# Reshaping an antibody Fv against a DUF4469 protein

Our target was a DUF4469 domain-containing protein from Bacteroidia: MAISQNPLTGKMSGTVGNFVTSTHRGQNIVRSKAFNPKDANSEAQQKHRNLFRMLSEEYVSLASVVKNGFPARPRVQTPYNAFMAINIPNAVDKSGSVPVIDYSKMVISKGSLVRVNLLGAELSVEGVTIRYQPQSHIPGASEDDEVVAVLKTQEGAVYVASKLRGSAEADEFLIAFPDASAERVLYAYLLVLSADRNSVSQSVYVSVT

Our starting Fv, with heavy (H:) and light (L:) chains each numbered sequentially, was: VH: QVQLQESGPGLVAPSQSLSITCTVSGFSLTDYSVNWVRQPPGKGLEWLGMIDDEGETVYNSALKSRLSISKDNSKSQVFLKMNSLHTDDTARYYCARQTFKGFDYWGQGTTVTVSS VL: DIVLTQSPASLSASVGETVTITCRASGNVENLLAWYQQKQGKSPQLLVYYANMLEDGVPSRFSGSGSGTQYSLKINSLQPDDFGSYYCQHSYETITFGGGTKLEIK

Co-folded model of the target and the binder:
Amino acid sequence: MAISQNPLTGKMSGTVGNFVTSTHRGQNIVRSKAFNPKDANSEAQQKHRNLFRMLSEEYVSLASVVKNGFPARPRVQTPYNAFMAINIPNAVDKSGSVPVIDYSKMVISKGSLVRVNLLGAELSVEGVTIRYQPQSHIPGASEDDEVVAVLKTQEGAVYVASKLRGSAEADEFLIAFPDASAERVLYAYLLVLSADRNSVSQSVYVSVT
Amino acid sequence: QVQLQESGPGLVAPSQSLSITCTVSGFSLTDYSVNWVRQPPGKGLEWLGMIDDEGETVYNSALKSRLSISKDNSKSQVFLKMNSLHTDDTARYYCARQTFKGFDYWGQGTTVTVSS
Amino acid sequence: DIVLTQSPASLSASVGETVTITCRASGNVENLLAWYQQKQGKSPQLLVYYANMLEDGVPSRFSGSGSGTQYSLKINSLQPDDFGSYYCQHSYETITFGGGTKLEIK
């Protein structure tokens, strides 16, 4: 079973447009000023910079999928800008001293395309099997839409699987990854892309049991 | 090393067309958007438009009827055309690379004077 | 289109002073706001992105702040090299620069 490796290798840099080349510089840009804890504004600024860095790292790891996740964005905005704009205010738990991403609230695509109804996601020896209802009969859905799943492991490897929406009442597919276990899954998401890539659904967090 | 360099005609008569070429190196036009910005003498910066990594364009709405931006990915060149020039179009013209941060690399600019 | 109104249009200050330049947007730009410095005869250089993030190599005496429609750039302890023009720019639905602020030595 020779299944995918870390998507942050050099091969990824050629496929993600503006963001990939910027990450050579953007990933290292935040300098910590946390060494002056008496300044409440400095502490808030440092917490914001850490949050920004954390979400930027998630964008980089998911860029092969997320670059198509915001097609309704103004063209002057990059997919990275759209990702940050939706996730900074909504996907971060700031209650602790260090901000933490709430992956159940993180969004990797946004749009009005008819999404699939998630039924469940279960671990097997081969990976995660995701079950869903295609909803192909709802106005706006097309059988040639693409249902896409993304899974990231605790070690940072990203796996992507997809199939056509089709016309079944219920459907499923497998995201295969080596040495599969529930503890190794950091997160998974499900989304739908139109065939022409001009429309997407809002992504759905997939809870694996 | 990332570089952008503009090359233009210098002096152009009113009512004629302007063509400027931006030649880039150190990055691929299939990975980045490129923007055009001008600056009249003694005045501020004015965004003209952009061409993205996929070749789609967005223009300043006030100038849209006179502007055309295109590129040749294989030659690493971006082209600006502006029709129906006025003396008010006298400016320094820049191309700039866009990243998620903003315009991180700029050319040195080329001055275009519109005068009879 | 969202219009950016910068103030002041010009400002005189001495080395060692602290100055603040403001940029007001006619609509919410959701922190998609950058600041550029342009020294006389040079191309603009990115200082701040996402309203408050410093570009690599920018001295920590520069800071950006604000949200929604109100943004500012603060320069602590002005140095001789800080004099020049400053521009805000948004990239929300289109791209627009502010009118600029010329910072001159007093």
């Amino acid at each position: 079973m020779a299944i995918s490796q870390n998507p942050l290798t050099g091969k990824m840099s050629g496929t993600v447009g503006n963001f990939v080349t910027s990450t050579h510089r953007g990933q290292n840009i935040v300098r910590s000023k946390a060494f002056n804890p008496k300044d409440a504004n400095s502490e808030a600024q440092q917490k914001h910079r850490n949050l920004f860095r954390m979400l930027s790292e998630e964008y980089v790891s998911l860029a092969s999928v997320v670059k198509n996740g915001f097609p309704a964005r103004p063209r002057v905005q990059t997919p990275y800008n759209a990702f940050m704009a939706i996730n900074i205010p909504n996907a971060v738990d700031k209650s602790g001293s260090v901000p933490v991403i709430d992956y159940s609230k993180m969004v990797i695509s946004k749009g009005s395309l008819v999404r699939v109804n998630l039924l469940g996601a279960e671990l097997s020896v081969e990976g995660v099997t995701i079950r869903y209802q295609p909803q192909s009969h709802i106005p706006g859905a097309s059988e040639d839409d693409e249902v896409v799943a993304v899974l990231k492991t605790q070690e940072g490897a990203v796996y992507v699987a997809s199939k056509l929406r089709g016309s079944a009442e219920a459907d499923e597919f497998l995201i295969a990854f080596p040495d599969a276990s529930a503890e190794r899954v950091l997160y998974a998401y499900l989304l739908v892309l139109s065939a022409d890539r001009n429309s997407v659904s809002q992504s759905v967090y997939v809870s694996v049991t | 090393q990332v570089q952008l360099q503009e090359s233009g005609p210098g002096l152009v008569a009113p009512s004629q067309s302007l063509s400027i070429t931006c030649t880039v190196s150190g990055f691929s036009l299939t990975d980045y958007s490129v923007n055009w910005v001008r600056q009249p003498p003694g005045k501020g910066l004015e965004w003209l438009g952009m061409i993205d990594d996929e070749g789609e364009t967005v223009y300043n709405s006030a100038l849209k009827s006179r502007l055309s931006i295109s590129k040749d990915n294989s030659k690493s060149q971006v082209f600006l055309k502006m029709n129906s020039l006025h003396t008010d179009d006298t400016a320094r013209y820049y191309c700039a690379r866009q990243t998620f941060k903003g315009f991180d690399y700029w050319g040195q600019g080329t001055t275009v004077t519109v005068s009879s | 289109d969202i219009v950016l109104t910068q103030s002041p249009a010009s400002l005189s200050a001495s080395v060692g002073e602290t100055v603040t330049i403001t940029c007001r947007a006619s609509g919410n730009v959701e922190n998609l706001l950058a600041w550029y410095q342009q020294k006389q005869g040079k191309s603009p250089q990115l200082l701040v992105y996402y309203a408050n993030m410093l570009e690599d190599g920018v001295p920590s005496r520069f800071s950006g702040s604000g949200s929604g429609t109100q943004y500012s750039l603060k320069i602590n302890s002005l140095q001789p090299d800080d004099f020049g023009s400053y521009y805000c720019q948004h990239s929300y639905e289109t791209i627009t620069f502010g009118g600029g602020t010329k910072l001159e030595i007093k």

Every structure and every change in binding discussed here was predicted by computer, not measured.

## Glycine, aspartate and tyrosine in place of H:Ser33, H:Val58 and H:Phe100

The first mutant had glycine in place of H:Ser33, aspartate in place of H:Val58 and tyrosine in place of H:Phe100, and predicted affinity decreased sharply. The starting Fv remained our template, the best design so far.

In that template, H:Val58 of CDR-H2 rested against Arg75 and Val76; residues without a prefix are always the target's. H:Phe100 of CDR-H3 leaned on Tyr80 and hydrogen-bonded to Asn81 through its backbone, while H:Ser33 made no lasting contact. A charge beside Val76 may have been costly, but the mutant could not be placed reliably, and the three effects could not be separated.

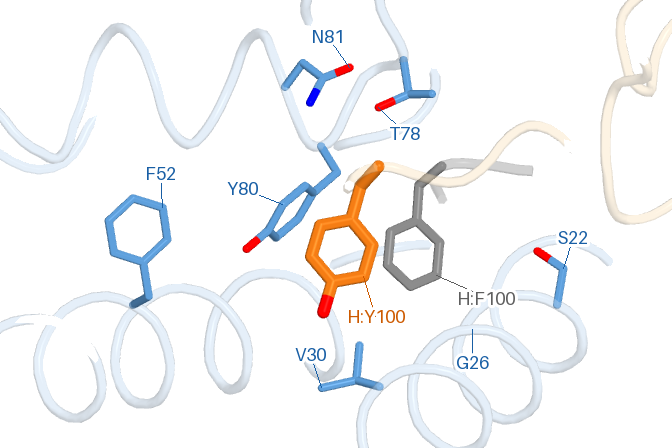
Tyrosine in place of H:Phe100 near Phe52, Tyr80 and Asn81, with the old side chain gray, the new one orange and target residues blue. Dashes in these pictures mark polar contacts in a single prediction; some don't hold up in repeat predictions, and the text doesn't count them.

## Glycine, asparagine and glycine in place of H:Glu54, H:Tyr105 and L:Tyr49

With glycine in place of H:Glu54, asparagine in place of H:Tyr105 and glycine in place of L:Tyr49, predicted affinity hardly moved, so the template stayed.

Look at what was given up: the H:Glu54 salt bridge to Arg75, the H:Tyr105 hydrogen bond to Arg25, and the contact of framework residue L:Tyr49 with Phe52. The Fv shifted, L:Met53 left Arg49, and L:Ser60 found a hydrogen bond to Asp39. Either the lost contacts were worth little, or the adjustment compensated for them.

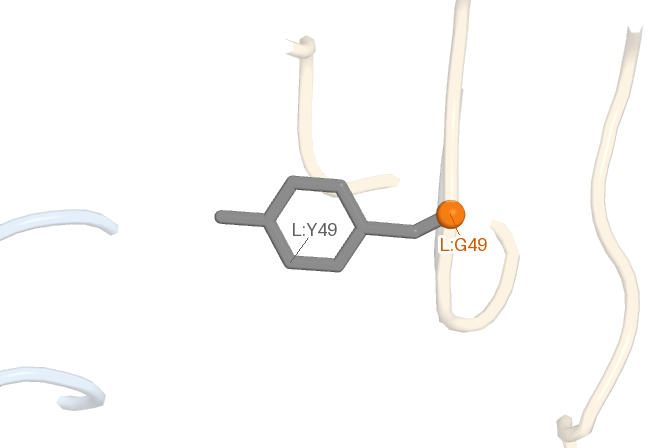
Glycine in place of L:Tyr49, with the old binder laid onto the new pose and no target residue close enough to draw.

## Leucine in place of L:Glu93

Leucine in place of L:Glu93, in CDR-L3, was predicted to weaken binding and was not kept. The glutamate had lain against Pro74, and you might expect leucine to suit a proline ring. Yet no dependable pose emerged. Perhaps the charge mattered near Arg75, although the template showed no salt bridge between them.

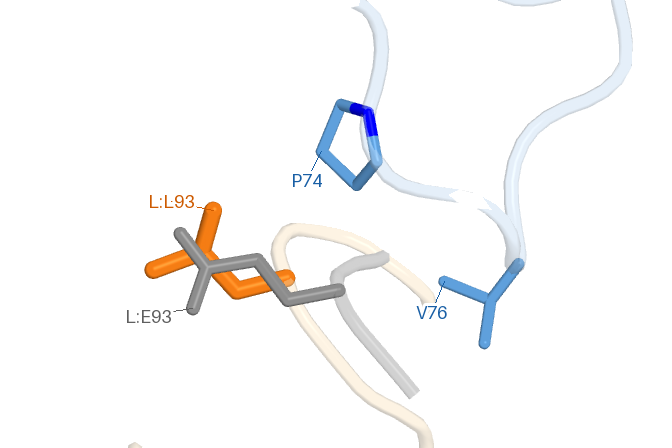
Leucine in place of L:Glu93, beside Pro74 and Val76.

## Valine in place of H:Asp31

Valine in place of H:Asp31, in CDR-H1, was predicted to diminish binding, and we kept the aspartate. It had only grazed Gly14, and the mutant's position was uncertain, so the contacts explained little. A polar residue may simply have suited this edge better.

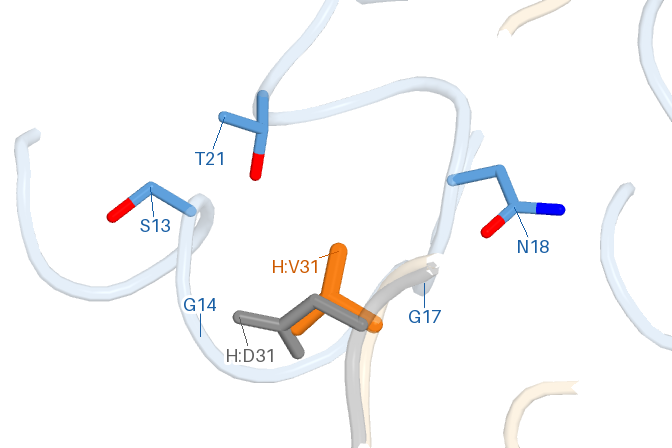
Valine in place of H:Asp31, laid onto the earlier pose near Ser13, Gly14 and Asn18.

## Isoleucine in place of L:Tyr50

Isoleucine in place of L:Tyr50, in CDR-L2, left predicted affinity about level and was not adopted.

The tyrosine had touched Phe52 and Ile88; the smaller isoleucine met Ile88 and Pro89. As the Fv moved, H:Phe100 settled against Asn81, Met84 and Ile88. Meanwhile H:Asp52 and H:Glu54 lost their salt bridges to Arg75, and H:Tyr105 its bond to Arg25. It looked like an even exchange of polar contacts for packing.

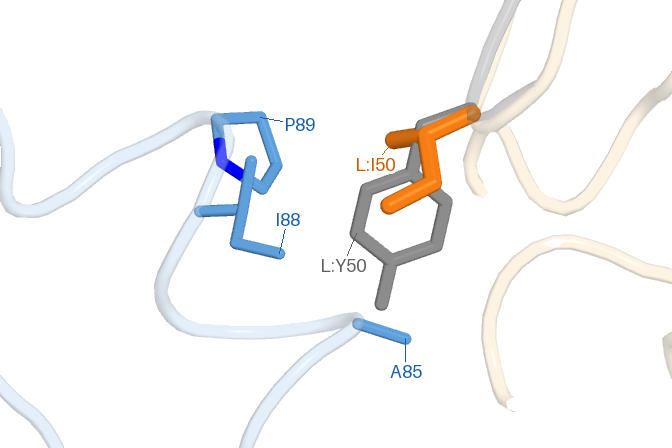
Isoleucine in place of L:Tyr50 near Ala85, Ile88 and Pro89, with the old binder laid onto the new pose.

## Isoleucine, leucine and threonine in place of H:Thr99, L:Tyr49 and L:Tyr50

Next came isoleucine in place of H:Thr99, leucine in place of L:Tyr49 and threonine in place of L:Tyr50. Together they were predicted to weaken binding greatly, and were dropped.

Both tyrosines had met Phe52, with L:Tyr50 also reaching Ile88, whereas H:Thr99 had no regular partner. Each ring had been replaced before without predicted harm. Losing both may have been too much, or the particular replacements may have fitted badly; with no trustworthy pose, we could not tell.

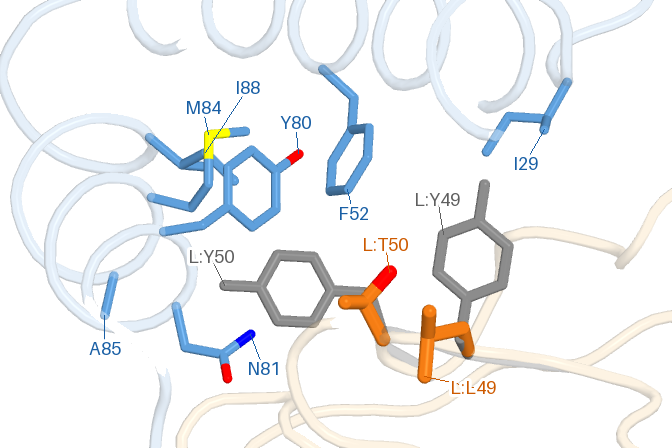
Leucine in place of L:Tyr49 and threonine in place of L:Tyr50, laid onto the earlier pose near Phe52, Met84 and Ile88.

## Isoleucine in place of L:Leu54

Predicted affinity was essentially unchanged by isoleucine in place of L:Leu54, and the template stood. This CDR-L2 position went from brushing Ile29 to brushing Arg49, as the Fv shifted and H:Tyr105 released Arg25. Exchanging similar side chains at the fringe apparently mattered little.

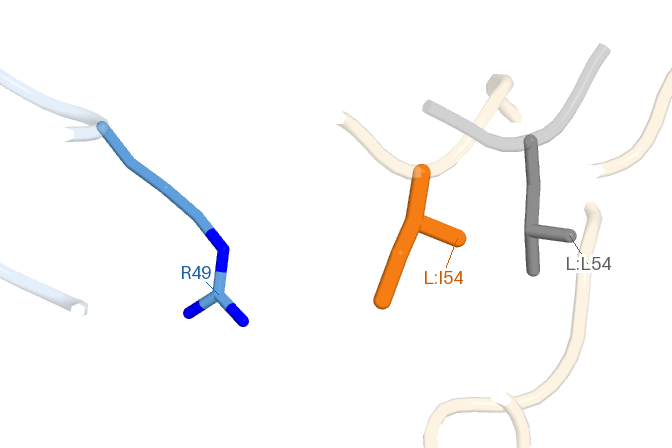
Isoleucine in place of L:Leu54, beside Arg49.

## Phenylalanine in place of L:Asp56

Phenylalanine in place of L:Asp56, in CDR-L2, was predicted to diminish binding severely and was discarded. The aspartate had rested on Ile29, seemingly an inviting partner for a ring. But Arg25 and Arg31 lay nearby, and may have favored a small acidic residue. The mutant gave no credible pose to check that against.

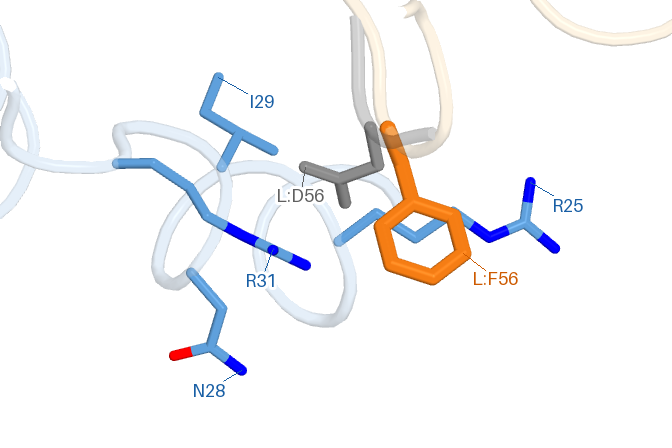
Phenylalanine in place of L:Asp56, laid onto the earlier pose near Arg25, Asn28, Ile29 and Arg31.

## Aspartate in place of L:Glu30

Aspartate in place of L:Glu30, in CDR-L1, made no real difference to predicted affinity, so the glutamate stayed. Shortening the side chain kept its charge and removed only a glancing contact with Ala85. The Fv nevertheless adopted a different pose, which so small a local change did not explain.

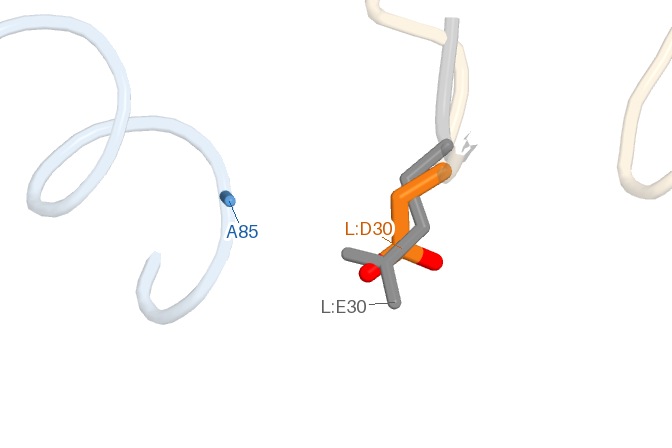
Aspartate in place of L:Glu30, near Ala85.

## Asparagine in place of H:Arg97 and L:Met53, histidine in place of L:Glu93

With asparagine in place of both H:Arg97 and L:Met53, and histidine in place of L:Glu93, predicted affinity decreased steeply. The template was retained.

L:Met53 had lain against Arg49 and Phe52, L:Glu93 against Pro74, and H:Arg97 just within reach of Thr21. A short, polar asparagine would be a poor stand-in for methionine against a ring, and this was another predicted loss involving L:Glu93. Still, the mutant had no reliable pose, and no substitution could be singled out.

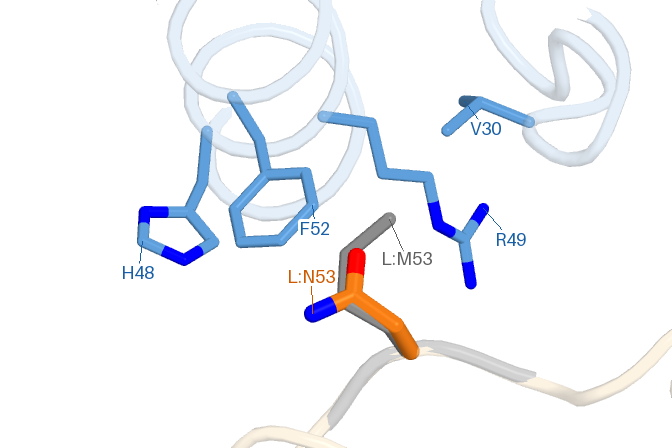
Asparagine in place of L:Met53, laid onto the earlier pose near His48, Arg49 and Phe52.

## Tyrosine in place of H:Phe100 and L:Asn31, serine in place of L:Asn52

Tyrosine in place of both H:Phe100 and L:Asn31, with serine in place of L:Asn52, was predicted to boost binding. This mutant became the template.

In CDR-L1, L:Asn31 had made no persistent contact, but L:Tyr31 reached His48 and Phe52, offering a broad ring to aromatic partners. H:Tyr100 kept Tyr80 and added Tyr59, though the backbone bond to Asn81 was gone. L:Ser52 only skimmed His48 and Arg49, like its predecessor, and now Phe52 too.

The Fv also shifted. L:Tyr49 moved from Phe52 to Tyr80, L:Tyr50 gained Tyr80, L:Met53 traded Arg49 for Arg53, and H:Tyr105 lost Arg25. Fuller aromatic packing was a plausible explanation, but the credit belonged to the set. Notice that H:Tyr100 had also appeared in our first mutant, in different company and with the opposite outcome.

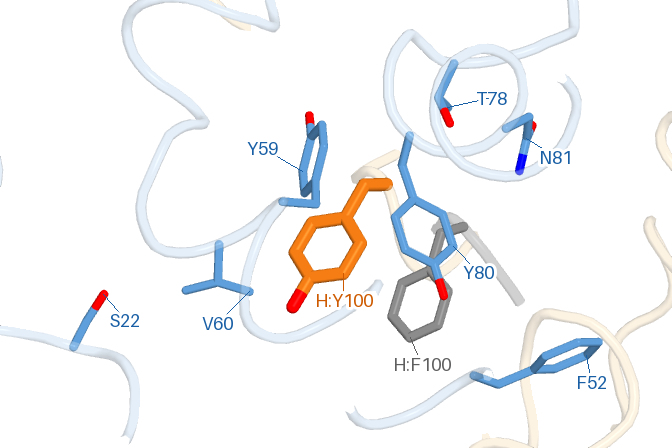
Tyrosine in place of H:Phe100, near Phe52, Tyr59, Thr78 and Tyr80.

## Glycine in place of H:Thr99

On the new template, glycine in place of H:Thr99 was predicted to strengthen binding, and was carried forward. Both residues made only marginal contact with Thr78, so the contacts did not account for the gain. The pose shifted, and glycine may have let CDR-H3 bend more comfortably beside H:Tyr100.

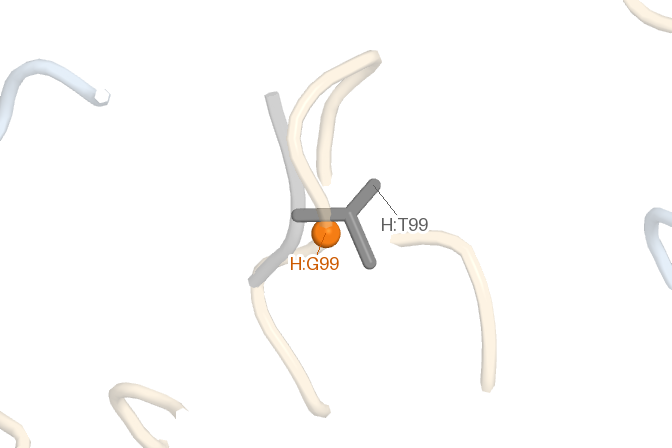
Glycine in place of H:Thr99, with the old binder laid onto the new pose and no target residue close enough to draw.

## Isoleucine in place of L:Tyr50, with H:Gly99 present

We then returned to isoleucine in place of L:Tyr50, and predicted affinity increased, giving us a new template.

By now the tyrosine touched Phe52, Tyr80, Met84 and Ile88. Isoleucine kept all but Ile88, which L:Tyr31 picked up as the Fv shifted. L:Leu32 gained Ala85, while H:Tyr100 left Tyr59 and the backbone of L:Gly64 lost a hydrogen bond to Arg49.

Why had the same substitution been neutral earlier? Perhaps a compact hydrophobic side chain paid off only once L:Tyr31 was there to cover the neighboring surface.

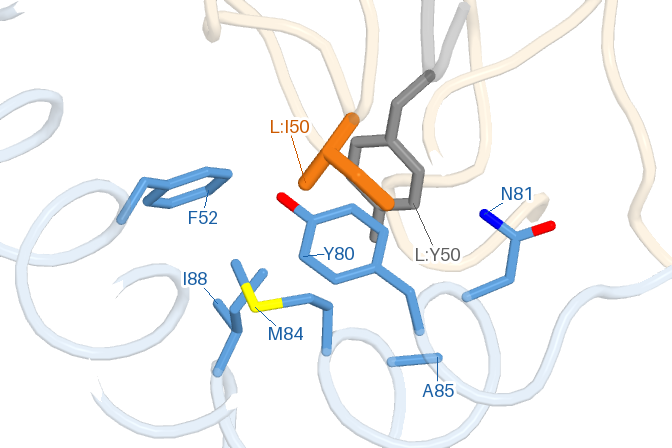
Isoleucine in place of L:Tyr50, among Phe52, Tyr80, Met84 and Ile88.

## Proline, leucine and tryptophan in place of H:Asp53, H:Lys101 and L:Leu32

Proline in place of H:Asp53, leucine in place of H:Lys101 and tryptophan in place of L:Leu32 were predicted to diminish binding drastically. None was kept.

L:Leu32 had fitted against Gln77, Asn81 and Ala85; tryptophan met Pro74, Gln77, Ala82 and Ala85. H:Leu101 reached Asn81, Met84 and Ala85, where lysine had held nothing, and position H:53 stayed out of contact. But these new contacts belonged to a different pose. The hydrophobic bulk may have displaced a better arrangement, or proline may have distorted CDR-H2.

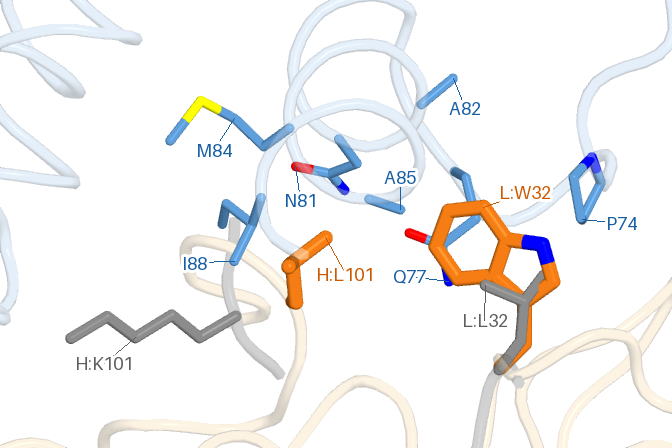
Tryptophan in place of L:Leu32 and leucine in place of H:Lys101 near Gln77, Asn81 and Ala85, with the old binder laid onto the new pose.

## Glutamine in place of L:Leu54

Glutamine in place of L:Leu54 was predicted to leave binding much as it was, and the leucine stayed. The pose shifted, but neither residue engaged the target consistently. As with isoleucine earlier, the position seemed tolerant.

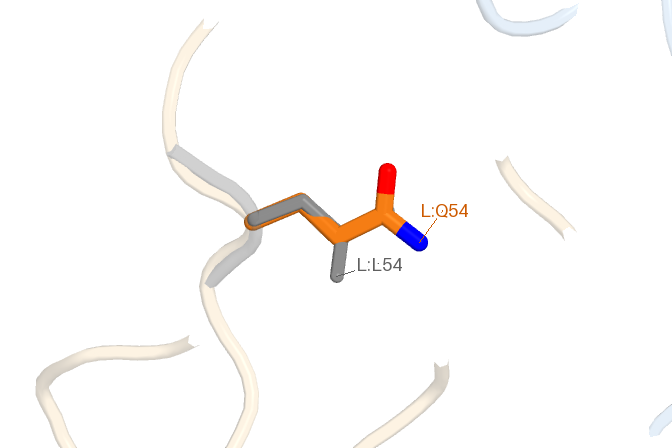
Glutamine in place of L:Leu54, with the old binder laid onto the new pose and no target residue close enough to draw.

## Asparagine in place of H:Gln98

With asparagine in place of H:Gln98, predicted affinity held steady, and the template was unchanged. The glutamine in CDR-H3 had hydrogen-bonded to the backbone of Val76. The shorter amide merely brushed Val76 and Thr78 in a shifted pose, suggesting that the bond was dispensable.

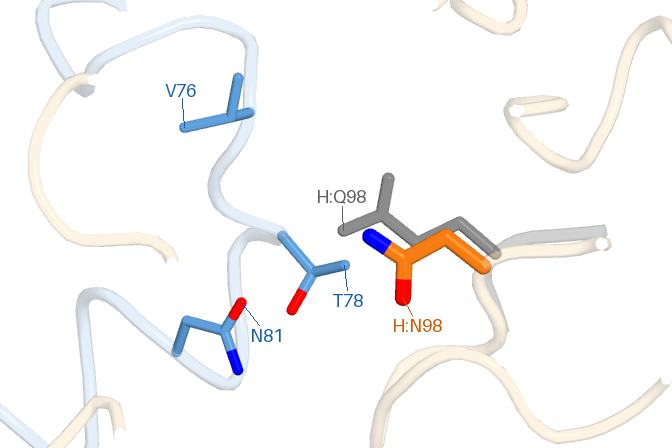
Asparagine in place of H:Gln98, near Val76, Thr78 and Asn81.

## The resulting Fv and what this target wants

The best design overall was this: VH: QVQLQESGPGLVAPSQSLSITCTVSGFSLTDYSVNWVRQPPGKGLEWLGMIDDEGETVYNSALKSRLSISKDNSKSQVFLKMNSLHTDDTARYYCARQGYKGFDYWGQGTTVTVSS VL: DIVLTQSPASLSASVGETVTITCRASGNVEYLLAWYQQKQGKSPQLLVYIASMLEDGVPSRFSGSGSGTQYSLKINSLQPDDFGSYYCQHSYETITFGGGTKLEIK

It carried H:Gly99, H:Tyr100, L:Tyr31, L:Ile50 and L:Ser52. Its predicted affinity was far above the start, and its interface was modelled with confidence.

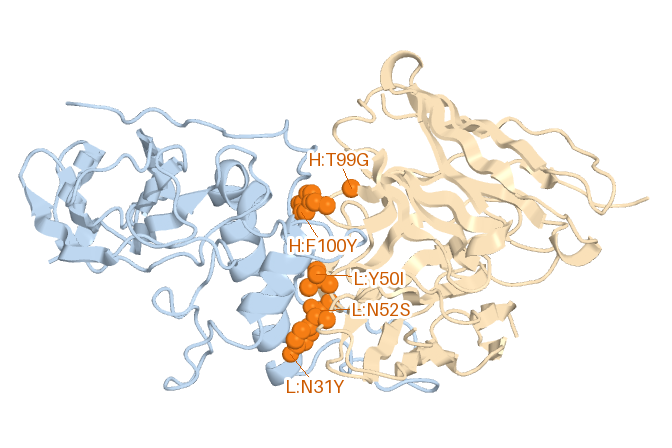
The whole final complex, with the target pale blue, the binder pale orange and side chains that differ from the start as orange spheres.

So what did the predictions favor? On the target's helices, they favored aromatic and aliphatic side chains working together. L:Tyr31 covered Phe52 and Ile88, compact L:Ile50 met Phe52, Tyr80 and Met84, and L:Met53 lay against Phe52 and Arg53. L:Tyr49 and H:Tyr100 packed against Tyr80, the latter also reaching Phe19 and bonding to Thr78 through its backbone. Beside it, glycine was preferred to threonine at H:99, and nearby L:Leu32 fitted Gln77, Asn81 and Ala85.

On the target's loop, the favored design surrounded Val76 with hydrophobic H:Trp47, H:Met50, H:Val58 and L:Ile95, and answered Arg75 with acidic H:Asp52 and H:Glu54. H:Gln98 and the backbone of L:Tyr92 added hydrogen bonds to Val76 and Gln77. Many of these residues were never varied, and the polar contacts of H:Glu54 and H:Gln98 appeared negotiable.

The predictions argued against hydrophobic replacements for the peripheral acids H:Asp31, L:Asp56 and L:Glu93. Less certainly, because the substitutions came in groups, they discouraged charge at H:58, a short polar residue at L:53, removing both rings at L:49 and L:50, and hydrophobic bulk at L:32 and H:101. Above all, they favored side chains that fitted their neighbors over simply adding contacts.